Nanobody variants against a ketosteroid isomerase-like protein

The target is a bacterial ketosteroid isomerase-like protein: MPERSRVDAFVATVVSGDHVKAITDFYHENASMQEPGKEPRRGRDLLENHEQNTLDRLERMYTHPARAVLIDGDNVVIQWVFDATAKDGVTRRLEELALQRWQGDRIIEERFFYDTASAWTVVQP

The starting nanobody, numbered sequentially along its chain, is: QLQLVESGGGLVQAGGSMRLSCAASRNVDNYIMGWHRQAPGKQRELVAKISVDRTDYADSVKGRFTISRDNTKNTVYLQMNSLKVEDTAVYYCAAEEVIYEDSYWGQGTQVTVSS

Structure prediction before any mutation:
């Protein structure tokens, strides 16, 4: 199971806006991420590239402080809130749960949970 | 999984009008919706796109085509006026995720403009 301090370091890296670095430093080489209703993306290199491409499409990403961080054995649940401003100048918010399975001090599997019908809701600046 | 189904294509005389519809399987507020077309032997090209409050058009259709959306029906429209023979193509509805890079495509509808 991961140490609390290691999970806190991961959360701090994401909150600081270093999303690609968080994948590099905290995910296993064969790690997977899965969005609701989609096939998992597999392999740390693919995850890093996908994340970088997402950020490149945005003018700005703001990660709110984690609303919850729960650790039980190898399982970690994080409640995230993101504000993303796309090239159309519109800011949209996602609230999601990330369910992570850790293997040692790195994440091997992550699934995201959110209501896809209300994901990325337009917010006022 | 988002699915897109085009309708409204067919045969029309030059100078005529036609309206294409694209029905989405769920809400598409979080997408840039668009119409693309591919004439035989040519690359697929953007015709029109629409996001929250912005539309863009290819120069070749500007002033003749209008894209619109009805989010209560999860439907995007392309009103095509003053049609020309060179508008003949398969027209595809596309949805591009605003935040992520995934795109979704319909199977296309044939538009044929005869002289």

Every structure and binding outcome here comes from computation, and none from experiment.

The first mutant changes valine 98 to glutamate in CDR3, where the valine rests against the target's Arg92. After this swap, the binder is predicted to hold on more loosely than the starting design, which remains the current lead. No reliable pose emerges, but the position may need nonpolar packing more than a charge to match the arginine.

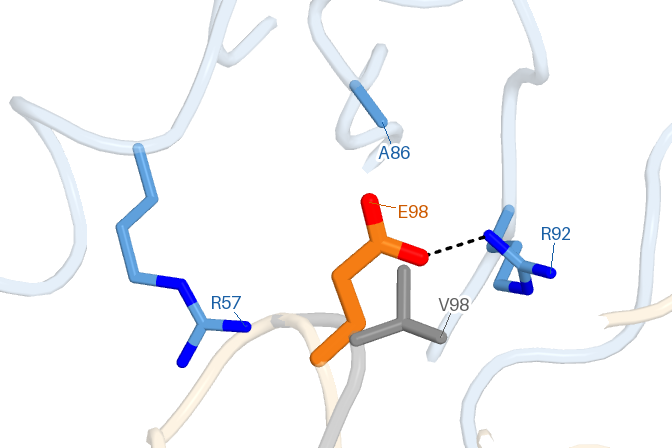
Valine 98 to glutamate, with the old side chain gray, the new one orange, and target residues Arg57, Ala86 and Arg92 blue. Each close-up shows one of several predicted models, with close polar atoms joined by dashes; the text follows the consensus of the predictions, so the two can differ.

In CDR1, arginine 26 to tyrosine replaces a residue that only grazes the target's Thr116. Where this swap is made, predicted affinity climbs sharply, and the mutant becomes the current lead. Tyr26 lies against target Ala117, and binder Asp102 gains packing with target Lys38. A ring probably suits the small, nonpolar alanine better than a flexible, charged chain does.

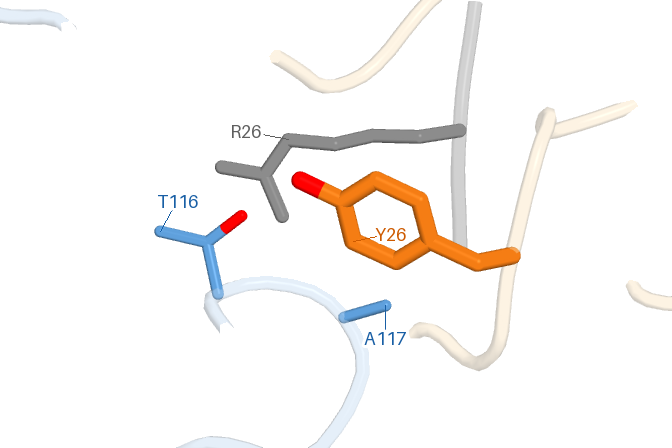
Arginine 26 to tyrosine, beside target Thr116 and Ala117.

Aspartate 53 to serine, in CDR2, removes a negative charge close to the target's Asp88. With serine, the binder is expected to bind much as before, so the lead stands. Ser53 touches Asp88 and hydrogen-bonds to it, but the friendlier chemistry apparently counts for little.

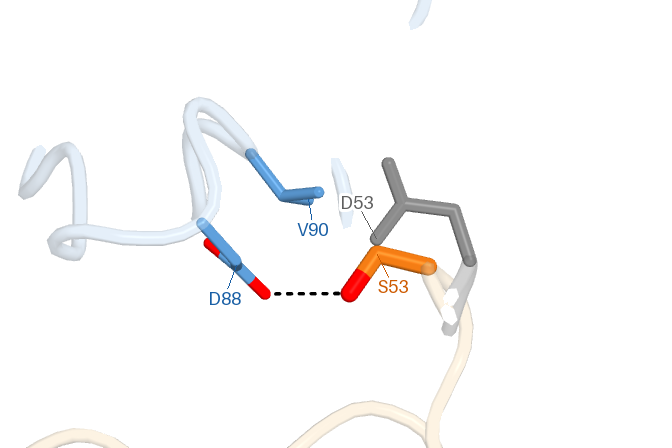
Aspartate 53 to serine, beside target Asp88 and Val90.

Aspartate 53 to valine puts a nonpolar group next to the same target carboxylate. With valine in place, modelled binding is about the same as for the current lead, which keeps its aspartate. Val53 sits against Asp88, and the position looks tolerant.

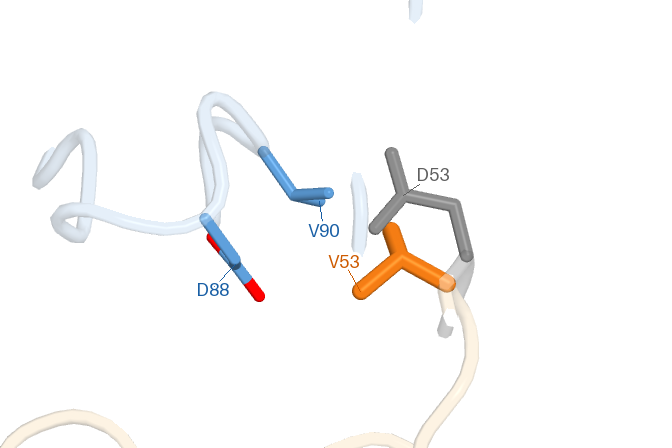
Aspartate 53 to valine, beside target Asp88 and Val90.

The next mutant pairs tyrosine 26 to tryptophan with glutamate 96 to tyrosine. Tyr26 contacts target Ala117, while Glu96 forms a salt bridge with target Arg57. For predicted binding, the pair is very harmful and is dropped. The model finds no convincing pose. Either the larger ring or the lost charge could be responsible.

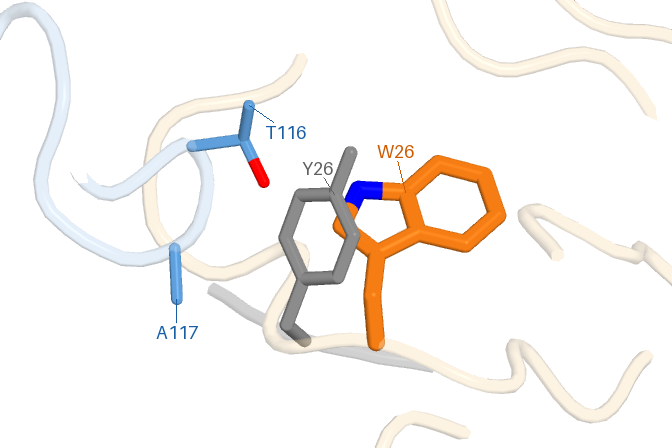
Tyrosine 26 to tryptophan, near target Thr116 and Ala117.

Tyrosine 100 to tryptophan comes together with aspartate 102 to asparagine. Tyr100 lies against target Thr54 and Trp120 and makes a backbone hydrogen bond with Arg57, while Asp102 pairs with target Lys38. After both swaps, the binder is predicted to hold on far more loosely than the current lead. Its placement is uncertain, so crowding at 100 and loss of the salt bridge at 102 both remain possible causes.

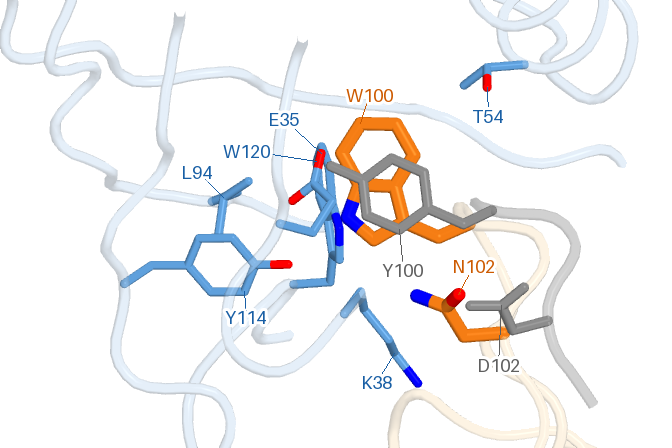
Tyrosine 100 to tryptophan and aspartate 102 to asparagine, with target residues including Lys38, Thr54 and Trp120.

Isoleucine 99 to valine and tyrosine 100 to proline alter neighbours that both touch target Trp120, with Ile99 also reaching target Leu58. Where these swaps are made, computed affinity falls steeply, and neither is kept. There is no dependable pose to inspect. Valine offers less nonpolar surface and proline constrains the backbone, and either might unseat the loop.

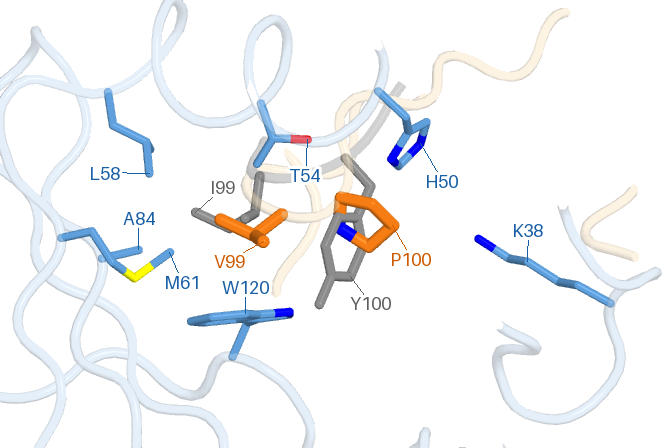
Isoleucine 99 to valine and tyrosine 100 to proline, with target residues including Thr54, Leu58 and Trp120.

Aspartate 53 to threonine is combined with glutamate 101 to aspartate. The binder's Asp53 sits near target Asp88, and its Glu101 hydrogen-bonds to target Asn53. With both, the binder is expected to bind more avidly, making this the current lead. Thr53 rests against Asp88, while Asp101 just brushes target Arg57. Relief of charge repulsion may help, although serine and valine at 53 made little difference, and neither swap can be credited alone.

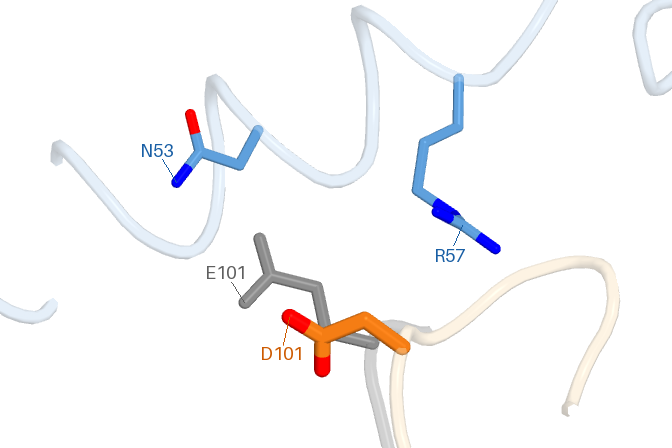
Glutamate 101 to aspartate, near target Asn53 and Arg57.

Tyrosine 100 to isoleucine replaces a residue that contacts target Thr54, Arg57 and Trp120, now with a hydrogen bond to Trp120 too. With isoleucine in place, predicted binding is much weaker than for the current lead. Ile100 only skims those residues and target His50, despite new contacts from binder Ile99 and Tyr104. A side chain that branches so near the backbone may fit this part of the loop poorly.

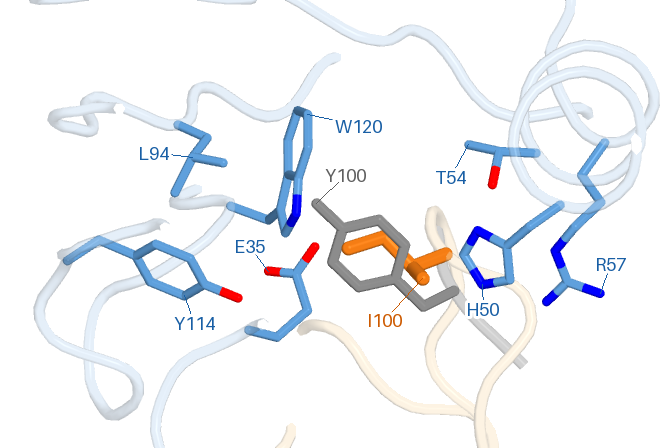
Tyrosine 100 to isoleucine, with target residues including His50, Thr54, Arg57 and Trp120.

Back in CDR1, tyrosine 26 to arginine accompanies aspartate 29 to glutamate. Tyr26 covers target Thr116 and Ala117, while Asp29 touches target Val122 and makes a backbone hydrogen bond with Arg92. For modelled binding, the combination is harmful, and the lead is unchanged. Arg26 retains only Thr116, Glu29 finds no lasting partner, and the binder loses Asn30's packing with target Trp120 and Glu96's salt bridge. The disturbance seems to spread beyond the swapped residues.

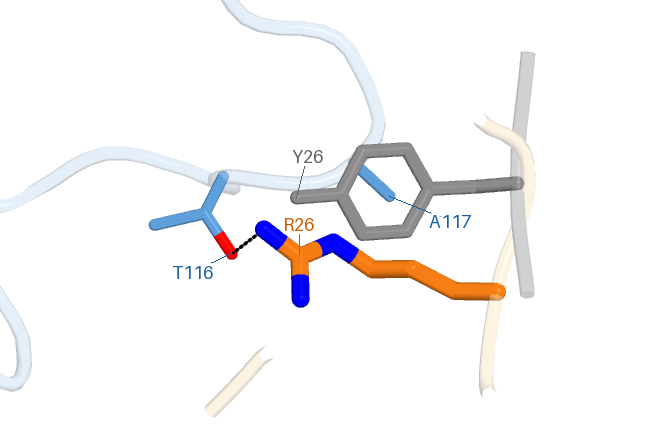
Tyrosine 26 to arginine, near target Thr116 and Ala117.

Tyrosine 26 to arginine is then made alone, taking the ring away from target Thr116 and Ala117. After this swap, the binder is predicted to hold on far more loosely than the current lead. Arg26 scarcely reaches Thr116, which supports a packing role for the tyrosine. The contacts do not explain why the loss was milder alongside Glu29.

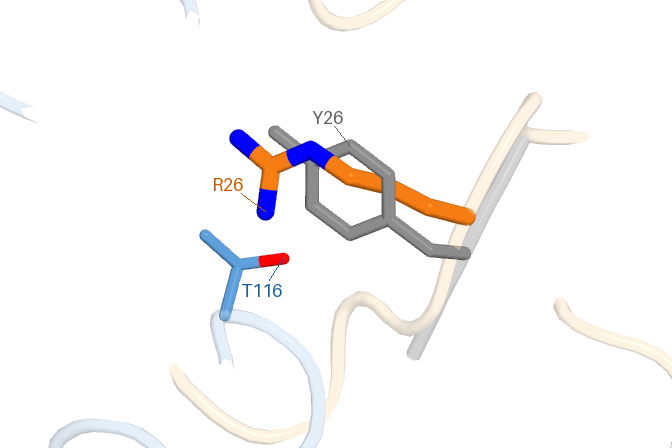
Tyrosine 26 to arginine near target Thr116, with the old binder superimposed on the new pose.

Asparagine 30 to aspartate puts a charge on a residue nestled against target Arg92 and Trp120. Where this swap is made, computed affinity drops sharply, so Asn30 stays. Asp30 makes only glancing contacts, and binder Asp29 loses its backbone hydrogen bond with Arg92. Despite the nearby arginine, the site seems to prefer a neutral amide, which can donate hydrogen bonds and is easier to bury.

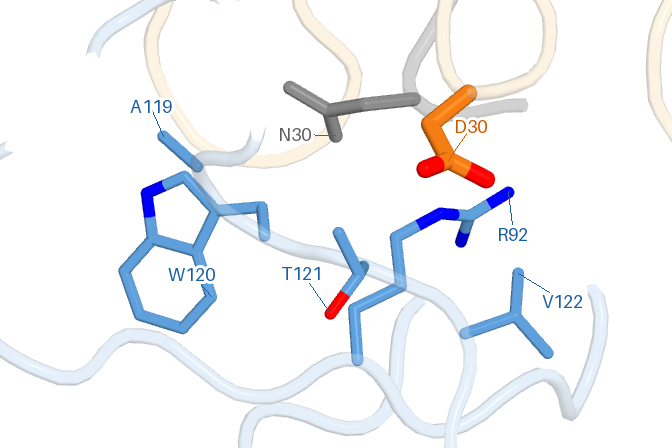
Asparagine 30 to aspartate, with target residues including Arg92, Trp120, Thr121 and Val122.

Isoleucine 99 to glutamine changes a residue that leans on target Leu58 and Trp120 and makes a backbone hydrogen bond with Arg57. With glutamine, the binder is expected to bind far less avidly, and the mutant is set aside. No trustworthy pose results, but a polar amide is probably a poor match for those hydrophobic neighbours.

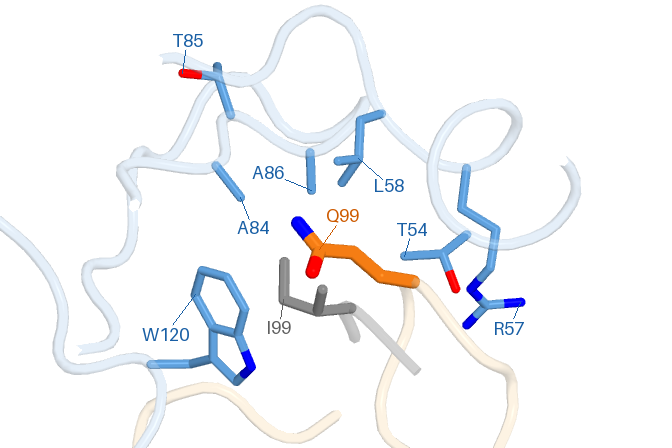
Isoleucine 99 to glutamine, superimposed on the earlier design's pose, with target residues including Arg57, Leu58 and Trp120.

Asparagine 30 to valine offers target Arg92 and Trp120 a nonpolar partner instead of the amide. With valine in place, modelled binding is much weaker than for the current lead. Val30 contacts target Thr121 instead. Binder Tyr26 gains a hydrogen bond to target Thr116, but Asp29's backbone bond and Glu96's salt bridge disappear. Asparagine's shape and polarity may both help seat CDR1.

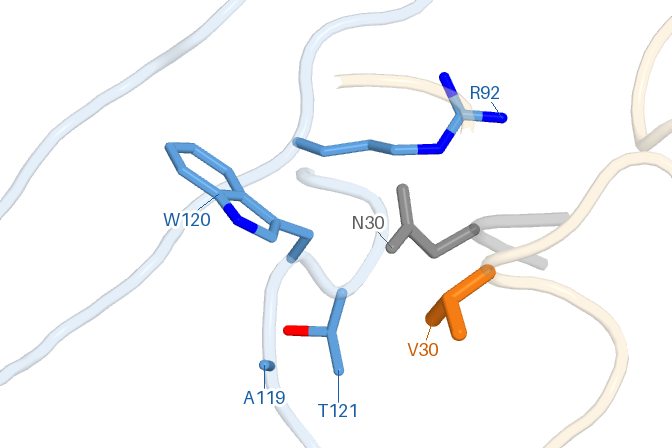
Asparagine 30 to valine, near target Arg92, Ala119, Trp120 and Thr121.

Tyrosine 100 to glycine removes the side chain that meets target Thr54 and Trp120. For predicted binding, the swap is beneficial, and this mutant becomes the current lead. Gly100 hardly contacts target Arg57, while binder Ile99 gains packing against target Arg92. The binder's Glu96 and Glu97 lose their salt bridges, and Glu97 its backbone bond with Arg57. Contacts alone do not explain the gain, though glycine may let the loop adopt a shape that tyrosine and isoleucine resist.

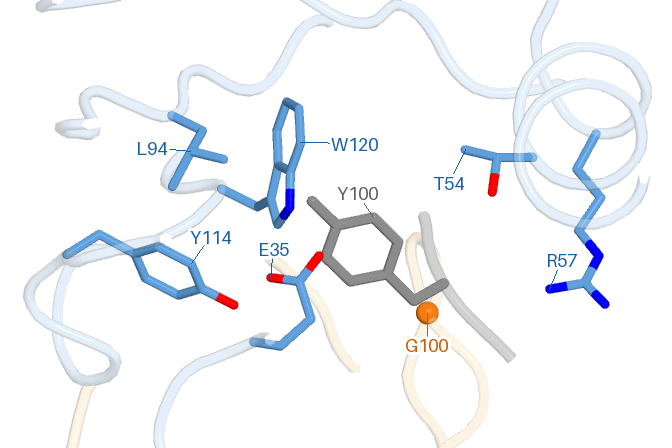
Tyrosine 100 to glycine, with target residues including Thr54, Arg57 and Trp120.

Asparagine 30 to aspartate is tried on this new lead, where Asn30 still touches target Arg92 and Trp120. After the swap, the binder is predicted to hold on far more loosely, and the lead stands. The complex cannot be placed reliably, but the preference for the amide appears to survive the change in CDR3.

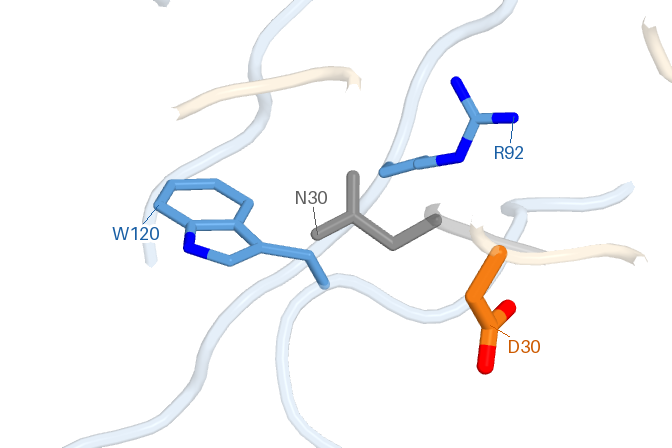
Asparagine 30 to aspartate, beside target Arg92 and Trp120.

Asparagine 27 to methionine lengthens a residue resting on target Thr121. Where this swap is made, computed affinity slips, so Asn27 is retained. Met27 has no consistent contact, and although binder Val28 now meets target Ala117, Asn30 parts from target Arg92. The longer chain may nudge CDR1 out of position.

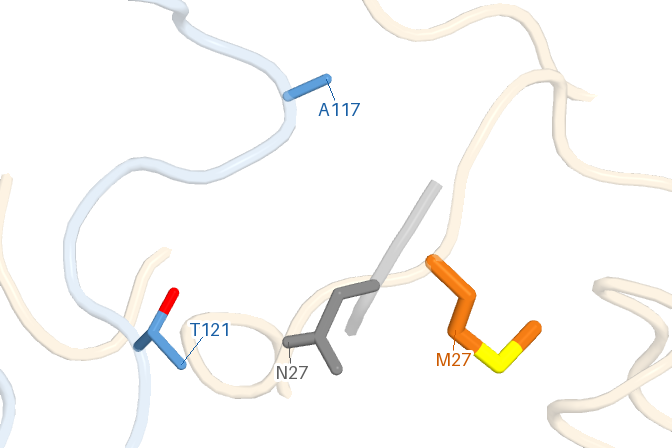
Asparagine 27 to methionine, near target Ala117 and Thr121.

The best design overall carries arginine 26 to tyrosine, aspartate 53 to threonine, tyrosine 100 to glycine and glutamate 101 to aspartate. It has a confidently modelled interface and is predicted to bind far better than the starting design.

Its sequence is: QLQLVESGGGLVQAGGSMRLSCAASYNVDNYIMGWHRQAPGKQRELVAKISVTRTDYADSVKGRFTISRDNTKNTVYLQMNSLKVEDTAVYYCAAEEVIGDDSYWGQGTQVTVSS

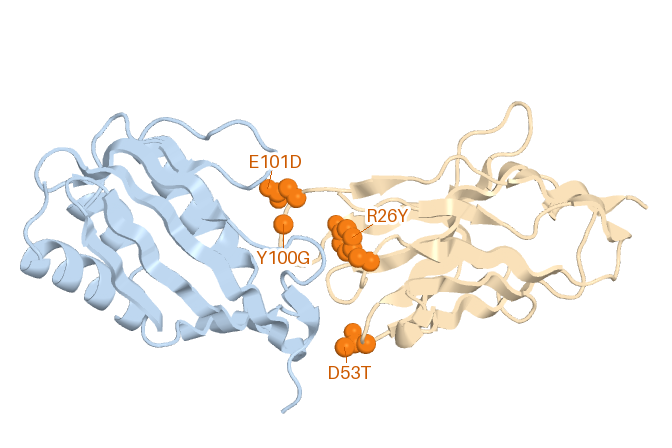
The whole final complex, with the target pale blue, the binder pale orange, and side chains that differ from the start as orange spheres.

The predictions favor a binder that grips this target through CDR1 and CDR3. In CDR1, they favor a tyrosine ring at 26 against target Ala117, a compact asparagine at 27 against Thr121, and asparagine's neutral amide at 30 against Arg92 and Trp120. Binder Asp29 adds hydrogen bonds to target Arg92 and Val122, though its own contribution is not isolated.

In CDR3, they favor nonpolar side chains at 98 and 99, with valine against target Arg92 and isoleucine against Leu58, Arg92 and Trp120, followed by glycine at 100. The binder's Asp101 and Asp102 form salt bridges with target Arg57 and Lys38, but each position is varied only alongside another. In CDR2, Val52 meets target Val90, and position 53 accepts several small side chains.

The single swaps to avoid, by these predictions, are arginine at 26, methionine at 27, aspartate or valine at 30, glutamate at 98, glutamine at 99 and isoleucine at 100. Around the target's Arg92 in particular, they favor neutral packing from binder positions 30 and 98 over an added negative charge.